# A minibinder against a mycobacterial cold-shock domain protein

The starting design was a helical minibinder of 72 residues, set against a cold-shock domain (CSD) protein from Mycobacteriaceae. All structures and binding outcomes here were estimated by computation, and none was measured.

Target sequence: MATTGTVRFWNPEEGWGVIDSPETPSGCWAHFTHIQADAVTAARGYRNVDDGQSVEFTWEKVPQDGYEFRVIGVWPAVDTLQ

Starting binder: MSEEERREYLRRRVERAKEELERILREKDLSKKERRIIKFLLGQAKHYHKLDELADVEILVDDMERVMKAVN

In silico complex, binder last:
Amino acid sequence: MATTGTVRFWNPEEGWGVIDSPETPSGCWAHFTHIQADAVTAARGYRNVDDGQSVEFTWEKVPQDGYEFRVIGVWPAVDTLQ
Amino acid sequence: MSEEERREYLRRRVERAKEELERILREKDLSKKERRIIKFLLGQAKHYHKLDELADVEILVDDMERVMKAVN
Repeated sequence: MATTGTVRFWNPEEGWGVIDSPETPSGCWAHFTHIQADAVTAARGYRNVDDGQSVEFTWEKVPQDGYEFRVIGVWPAVDTLQ
Repeated sequence: MSEEERREYLRRRVERAKEELERILREKDLSKKERRIIKFLLGQAKHYHKLDELADVEILVDDMERVMKAVN
């Protein structure tokens, strides 16, 4: 089930980061391959998110790199929804 | 296809795509965005064997091949 989170940090060189959410209190590990690519990403770049960005994501309780949770899929908030 | 067969198939695709993207970086007149994307993909391809899931490797190589077609 998808939930909303905030990107704690993103490491663009290594293509991973952590998402914060009440559903995943210790932090949720995310990989660039799990970011849903859109057809046009010119302003945001290839399969990346920014520190502090609001996202929607699905997760599983599977340890990864010291985090208790791992992202299954993540998609950035659409800033044109308004 | 067995997991080992799929892994070898994906490995060959990754190696071929790496070679082509490296050639494209050297030889093509690319935008800043295209150059950044290709450099990122090549960096990930160098460590593709560290990806736990073959599905993630397939996403990577699919993207590499898509970029190769887009910049030719």

The binder presented its second and third helices and the loop between them. Its Ile37, Phe40, Leu41 and Asp63 gathered around Tyr46, on a target loop. Binder Gln44, Leu51, Asp56 and Ile59 lay along a neighbouring patch, target His31, Phe32 and Thr33.

## 1. Phe40 to Met

Binder Phe40, in helix 2, rested against target Gly15, Phe32 and Tyr46. With Met there, the candidate ranked lower than the start and was dropped. It could not be placed reliably, perhaps because the ring had helped seat the helix between the target's aromatic residues.

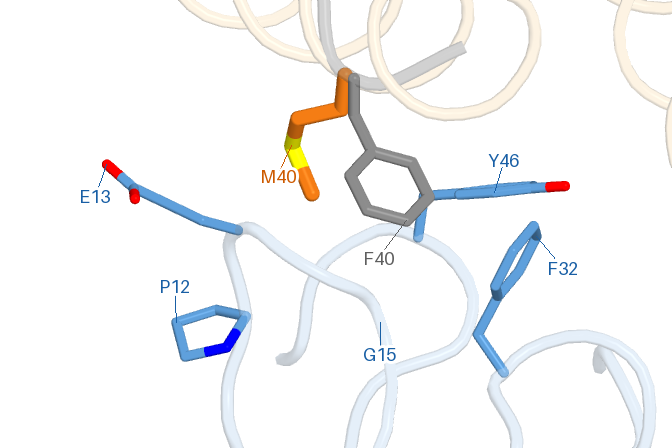
Phe40 to Met, overlaid on the earlier pose, with the old side chain gray, the new one orange and target residues, including Phe32 and Tyr46, blue. Only one of the repeated predictions is pictured each time, with dashes for its possible hydrogen bonds; the text goes by what most predictions agree on, which may be fewer bonds.

## 2. Asp52 to Tyr

Asp52, in the binder's loop, only grazed target Gln64 and Arg70. Tyr left predicted binding about the same, so the starting design stayed. The ring lay against both residues and hydrogen-bonded to Gln64, but these added contacts brought no clear benefit.

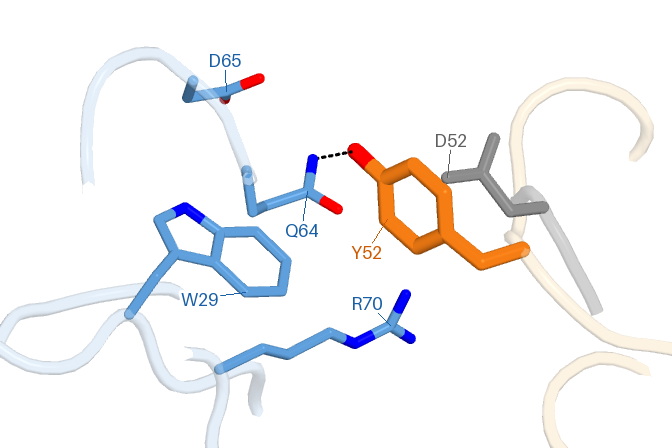
Asp52 to Tyr near target Trp29, Gln64 and Arg70.

## 3. Gln44 to Leu

In helix 2, binder Gln44 hydrogen-bonded to the backbone of target Glu14 and touched Phe32. Leu was predicted to weaken binding and was not kept. No dependable pose emerged, possibly because a leucine side chain cannot form hydrogen bonds.

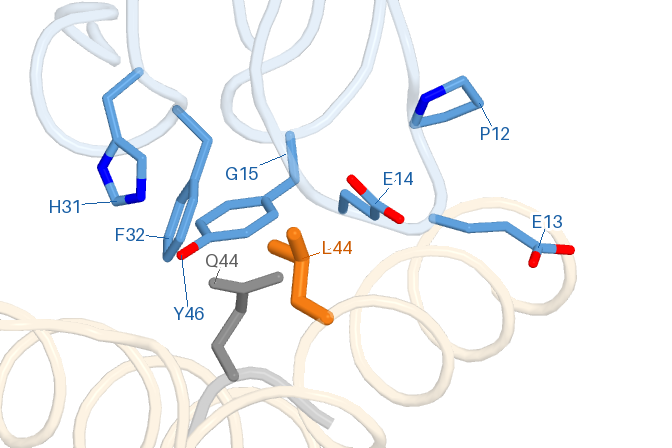
Gln44 to Leu beside target Glu14 and Phe32.

## 4. Ile37 to Phe, Gln44 to Lys, Leu51 to Lys and Asp52 to Asn

Binder Ile37 touched target Tyr46, while binder Gln44 met target Glu14 and Phe32. In the loop, Leu51 leaned on target His31 and Asp52 skimmed target Gln64 and Arg70. Together the substitutions ranked lower, leaving the start in place. The pose was uncertain, and no single change could be blamed.

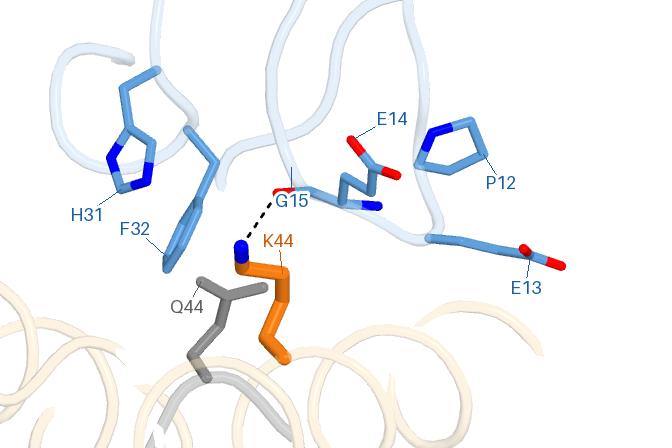
Gln44 to Lys near target Glu14, His31 and Phe32.

## 5. Phe40 to Met, Gln44 to Tyr, Asp52 to Tyr and Asp56 to Leu

Binder Phe40 and Gln44 between them covered target Glu14, Gly15, Phe32 and Tyr46. Binder Asp52 brushed target Gln64 and Arg70, and Asp56, in helix 3, hydrogen-bonded to target Thr33. This candidate ranked higher and became the best design so far.

The binder shifted. Its Tyr44 took over the target residues that Phe40 had touched and hydrogen-bonded to the backbone of target Arg47, while Met40 lay on target Gly45, Tyr46 and Asn48. Binder Tyr52 met target Trp29 and Arg70 and hydrogen-bonded to His34, and binder Leu56 rested on target Thr33. Binder Arg36, His47 and Leu60 gained contacts, while Ile37 slipped off target Tyr46.

Met40 alone had ranked lower and Tyr52 alone had made little difference, so the substitutions may have depended on one another, with the new ring at 44 replacing the one lost at 40.

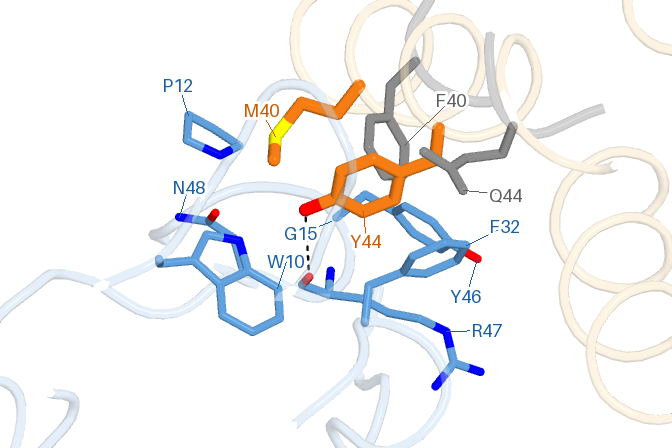
Gln44 to Tyr and Phe40 to Met among target Gly15, Phe32, Tyr46, Arg47 and Asn48.

## 6. Leu41 to Met

Binder Leu41, in helix 2, sat against target Tyr46. Met was expected to enhance affinity and was carried forward. It touched the same residue, so the contacts did not explain the gain, though a flexible, unbranched chain may fit the ring more easily.

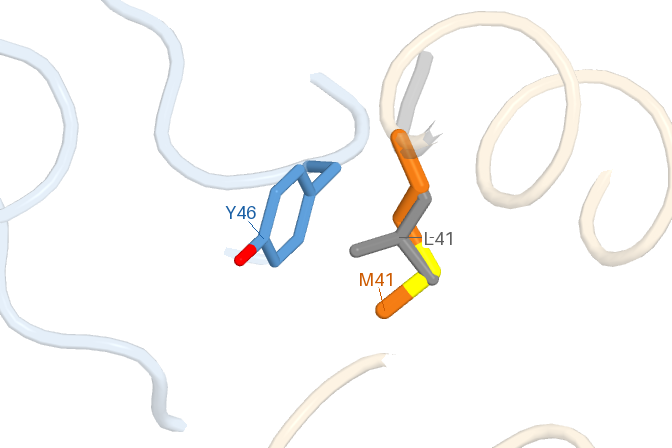
Leu41 to Met against target Tyr46.

## 7. Ile59 to Trp

From helix 3, binder Ile59 contacted target Thr33. The Trp candidate ranked lower and was set aside. The indole kept that contact and reached target Arg47, and binder Tyr44 gained a hydrogen bond to target Trp10. Nothing in these contacts accounted for the loss.

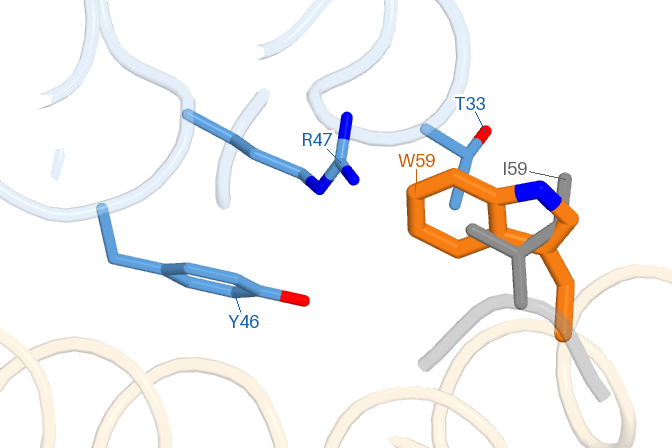
Ile59 to Trp near target Thr33, Tyr46 and Arg47.

## 8. Arg36 to Tyr, Tyr52 to Glu, Leu56 to Gln and Ile59 to Phe

Binder Arg36, in helix 2, now only brushed the target loop around Gly45. Binder Tyr52 engaged target Trp29, His34 and Arg70, and binder Leu56 and Ile59 touched target Thr33. The combination was expected to reduce affinity and was discarded.

Tyr36 met target Gly45, and Gln56 and Phe59 stayed on target Thr33, but Glu52 scarcely reached target Gln64. Losing the ring at 52 was a plausible cause, although it was not isolated.

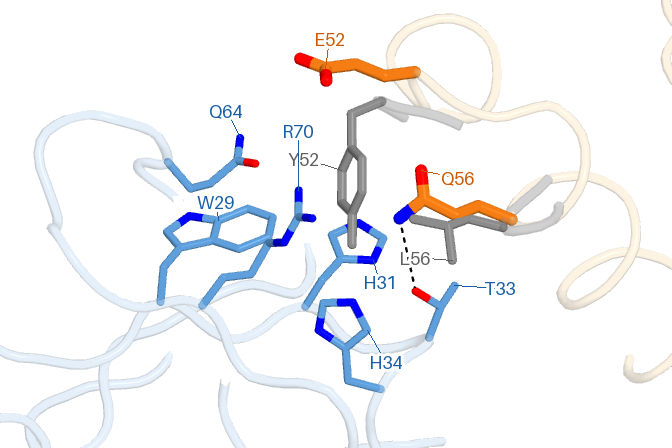
Tyr52 to Glu and Leu56 to Gln near target Trp29, Thr33, His34 and Gln64.

## 9. Leu51 to Val

Leu51, in the binder's loop, lay on target His31. Val ranked higher and joined the best design so far. It kept that contact, and binder Tyr44 gained a hydrogen bond to target Trp10. That bond had also appeared in the lower-ranked candidate 7, so it was at most a partial explanation.

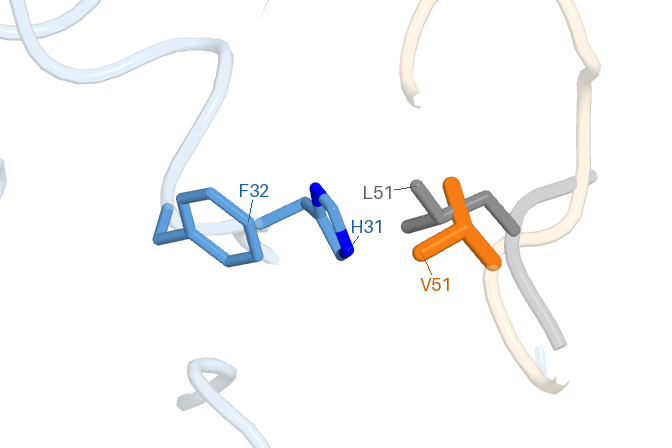
Leu51 to Val beside target His31 and Phe32.

## 10. Asp63 to Trp

Binder Asp63, in helix 3, hydrogen-bonded to target Tyr46 and formed a salt bridge with target Arg47. Trp was predicted to weaken binding greatly and was rejected. No trustworthy pose remained, probably because a bulky, neutral ring could not replace a small carboxylate serving both partners.

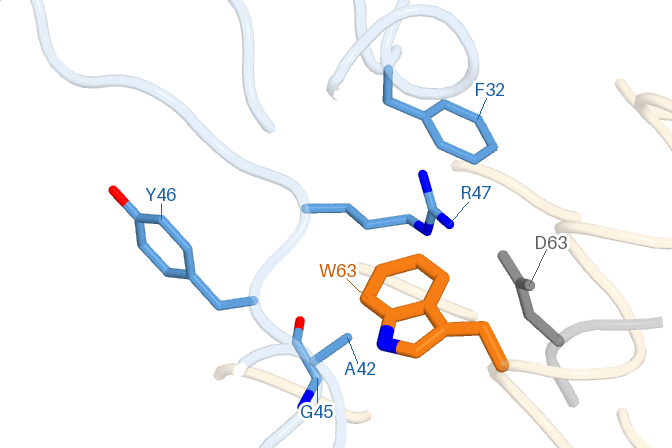
Asp63 to Trp near target Phe32, Tyr46 and Arg47.

## 11. Met41 to Arg

Binder Met41 rested on target Tyr46. With Arg, the candidate ranked far lower, so Met stayed. The binder had no reliable placement. Since both Leu and Met had fitted here, burying a charge was the likely difficulty.

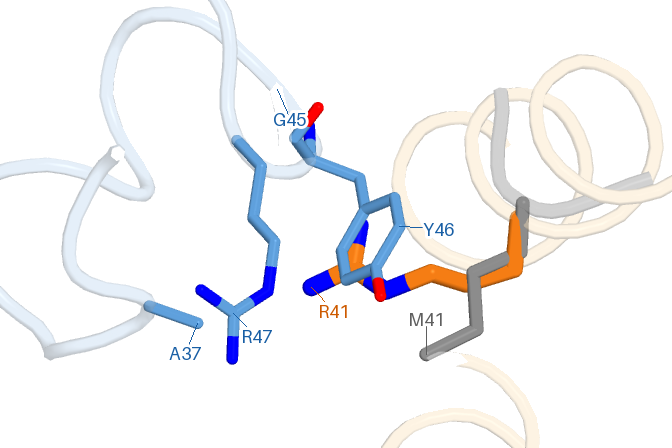
Met41 to Arg, overlaid on the earlier pose, near target Gly45, Tyr46 and Arg47.

## 12. Tyr44 to Leu and Ile59 to Glu

Binder Tyr44 nestled among target Gly15, Phe32 and Tyr46, hydrogen-bonding to Trp10 and the Arg47 backbone. Binder Ile59 touched target Thr33. A large reduction in affinity was expected from this pair, and neither substitution was kept. The pose was unresolved. Removing so connected a tyrosine probably mattered, but the new charge at 59 may have contributed.

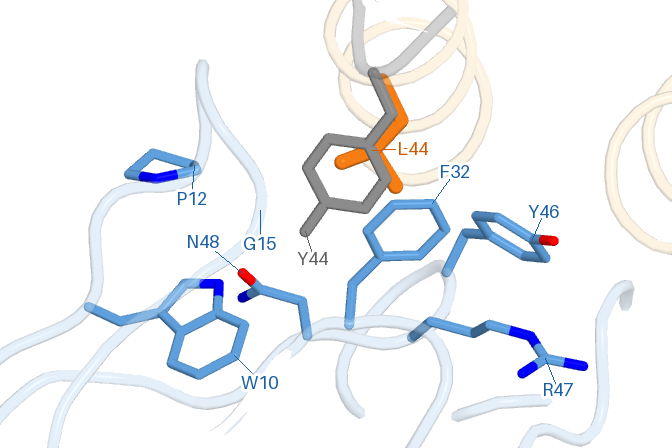
Tyr44 to Leu among target Trp10, Phe32, Tyr46 and Arg47.

## 13. Ile37 to Val and Val51 to Phe

Binder Ile37 now made only glancing contact with target Ala42, Gly45 and Tyr46, while binder Val51 touched target His31. The candidate ranked far higher, and both substitutions were carried forward.

Val37 settled on target Gly45, and Phe51 spanned target His31 and Phe32. Binder His47 gained a hydrogen bond to the backbone of target Glu13, while binder Tyr52 and Leu56 reached target Gln64 and His31, respectively. A shorter side chain may have suited the glycine while the ring covered the aromatic patch, but neither was tested alone.

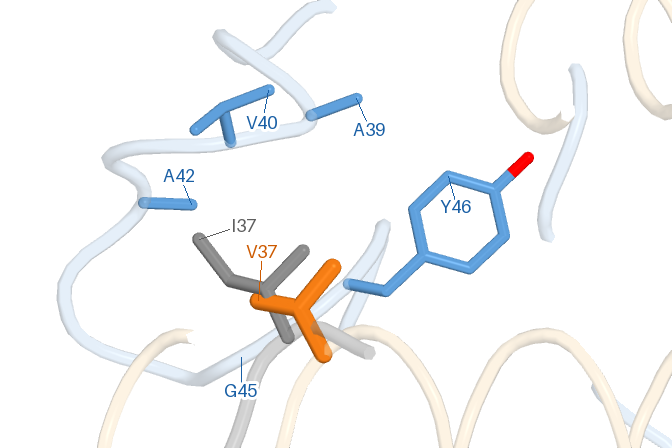
Ile37 to Val beside target Ala42, Gly45 and Tyr46.

## 14. Tyr44 to Phe and Leu56 to Phe

Binder Tyr44 hydrogen-bonded to target Trp10 and the Arg47 backbone, and binder Leu56 lay across target His31, Thr33 and His34. The pair was predicted to weaken binding sharply and was dropped.

Phe44 kept most of the packing but neither hydrogen bond, and Phe56 lost target Thr33. Binder His47 and Tyr52 also lost hydrogen bonds, although binder Glu53 gained a salt bridge to target Arg70. The missing hydroxyl, the added bulk at 56, or both could have been responsible.

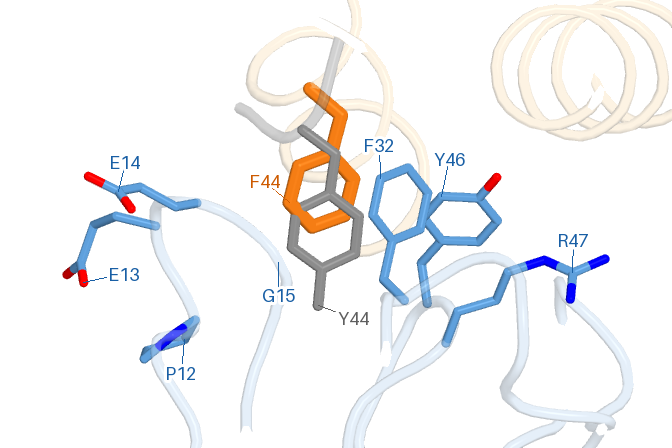
Tyr44 to Phe among target Gly15, Phe32, Tyr46 and Arg47.

## 15. Tyr52 to Asp and Ile59 to Val

Binder Tyr52 lay against target Trp29, Gln64 and Arg70 and hydrogen-bonded to His34, while binder Ile59 met target Thr33. This candidate ranked lower and was not adopted. Val59 preserved its contact, but Asp52 made only a hydrogen bond to target Gln64, again suggesting that the ring at 52 was useful in this pose.

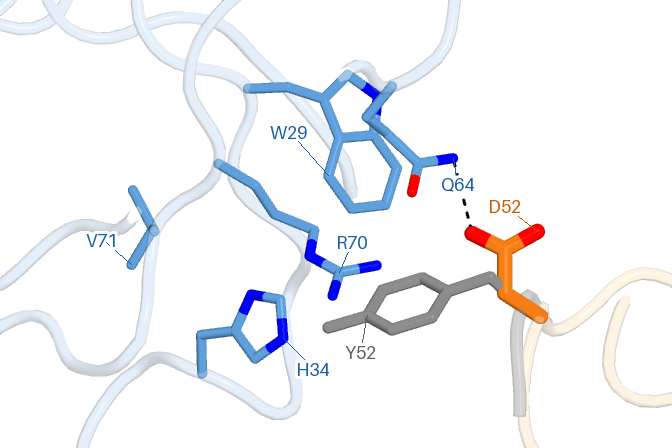
Tyr52 to Asp near target Trp29, His34, Gln64 and Arg70.

## 16. Leu56 to Tyr

Binder Leu56 touched target His31, Thr33 and His34. Tyr was expected to reduce affinity, so Leu remained. The ring added target Trp29 and a hydrogen bond to His34, and binder Glu53 paired with target Arg70. However, binder Tyr52 lost its own bond to target His34, suggesting that the two tyrosines competed for one site.

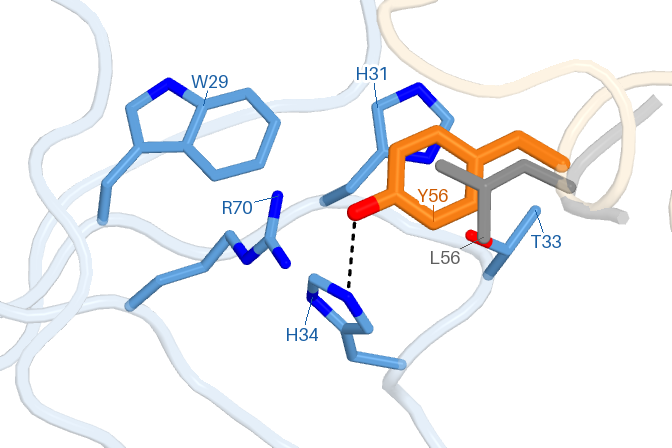
Leu56 to Tyr among target Trp29, His31, Thr33 and His34.

## The final design and what the target wants

Candidate 13 was the best overall and ranked far higher than the start. It carried Val37, Met40, Met41, Tyr44, Phe51, Tyr52 and Leu56.

Final binder: MSEEERREYLRRRVERAKEELERILREKDLSKKERRVIKMMLGYAKHYHKFYELALVEILVDDMERVMKAVN

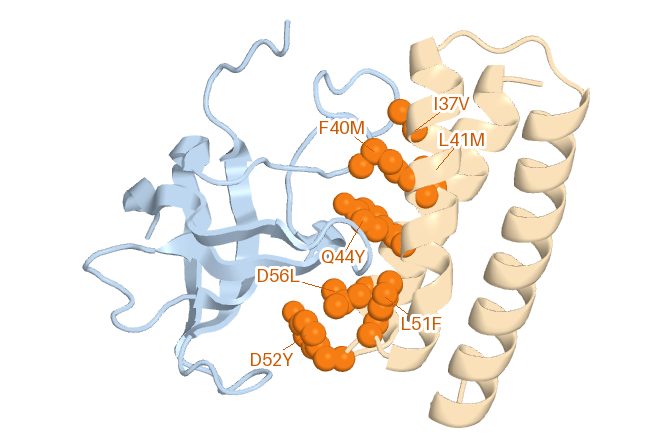
The final complex, with the target pale blue, the binder pale orange and side chains that differ from the start as orange spheres.

The predictions favored a binder that covers target Phe32 and Tyr46 with nonpolar side chains while satisfying nearby polar groups. At the centre they favored Tyr at binder position 44, with a ring for packing and a hydroxyl for target Trp10 and the Arg47 backbone. Around the target's Gly45 and Tyr46, they favored binder Met41, an acidic Asp63 that also paired with target Arg47, and, in combination with other changes, a small Val37 and a flexible Met40.

Along target Trp29 to His34, the preferred design had aromatic residues at binder positions 51 and 52 and medium-sized aliphatic ones at 56 and 59. Candidates ranked lower when they carried rings at 56 or 59, put a charge at 41, replaced Asp63 with Trp, or gave up an established Tyr44 or Tyr52, though several of these changes were tested only in groups. Extra contacts alone did not reliably improve predicted binding, especially when they displaced a neighbour's.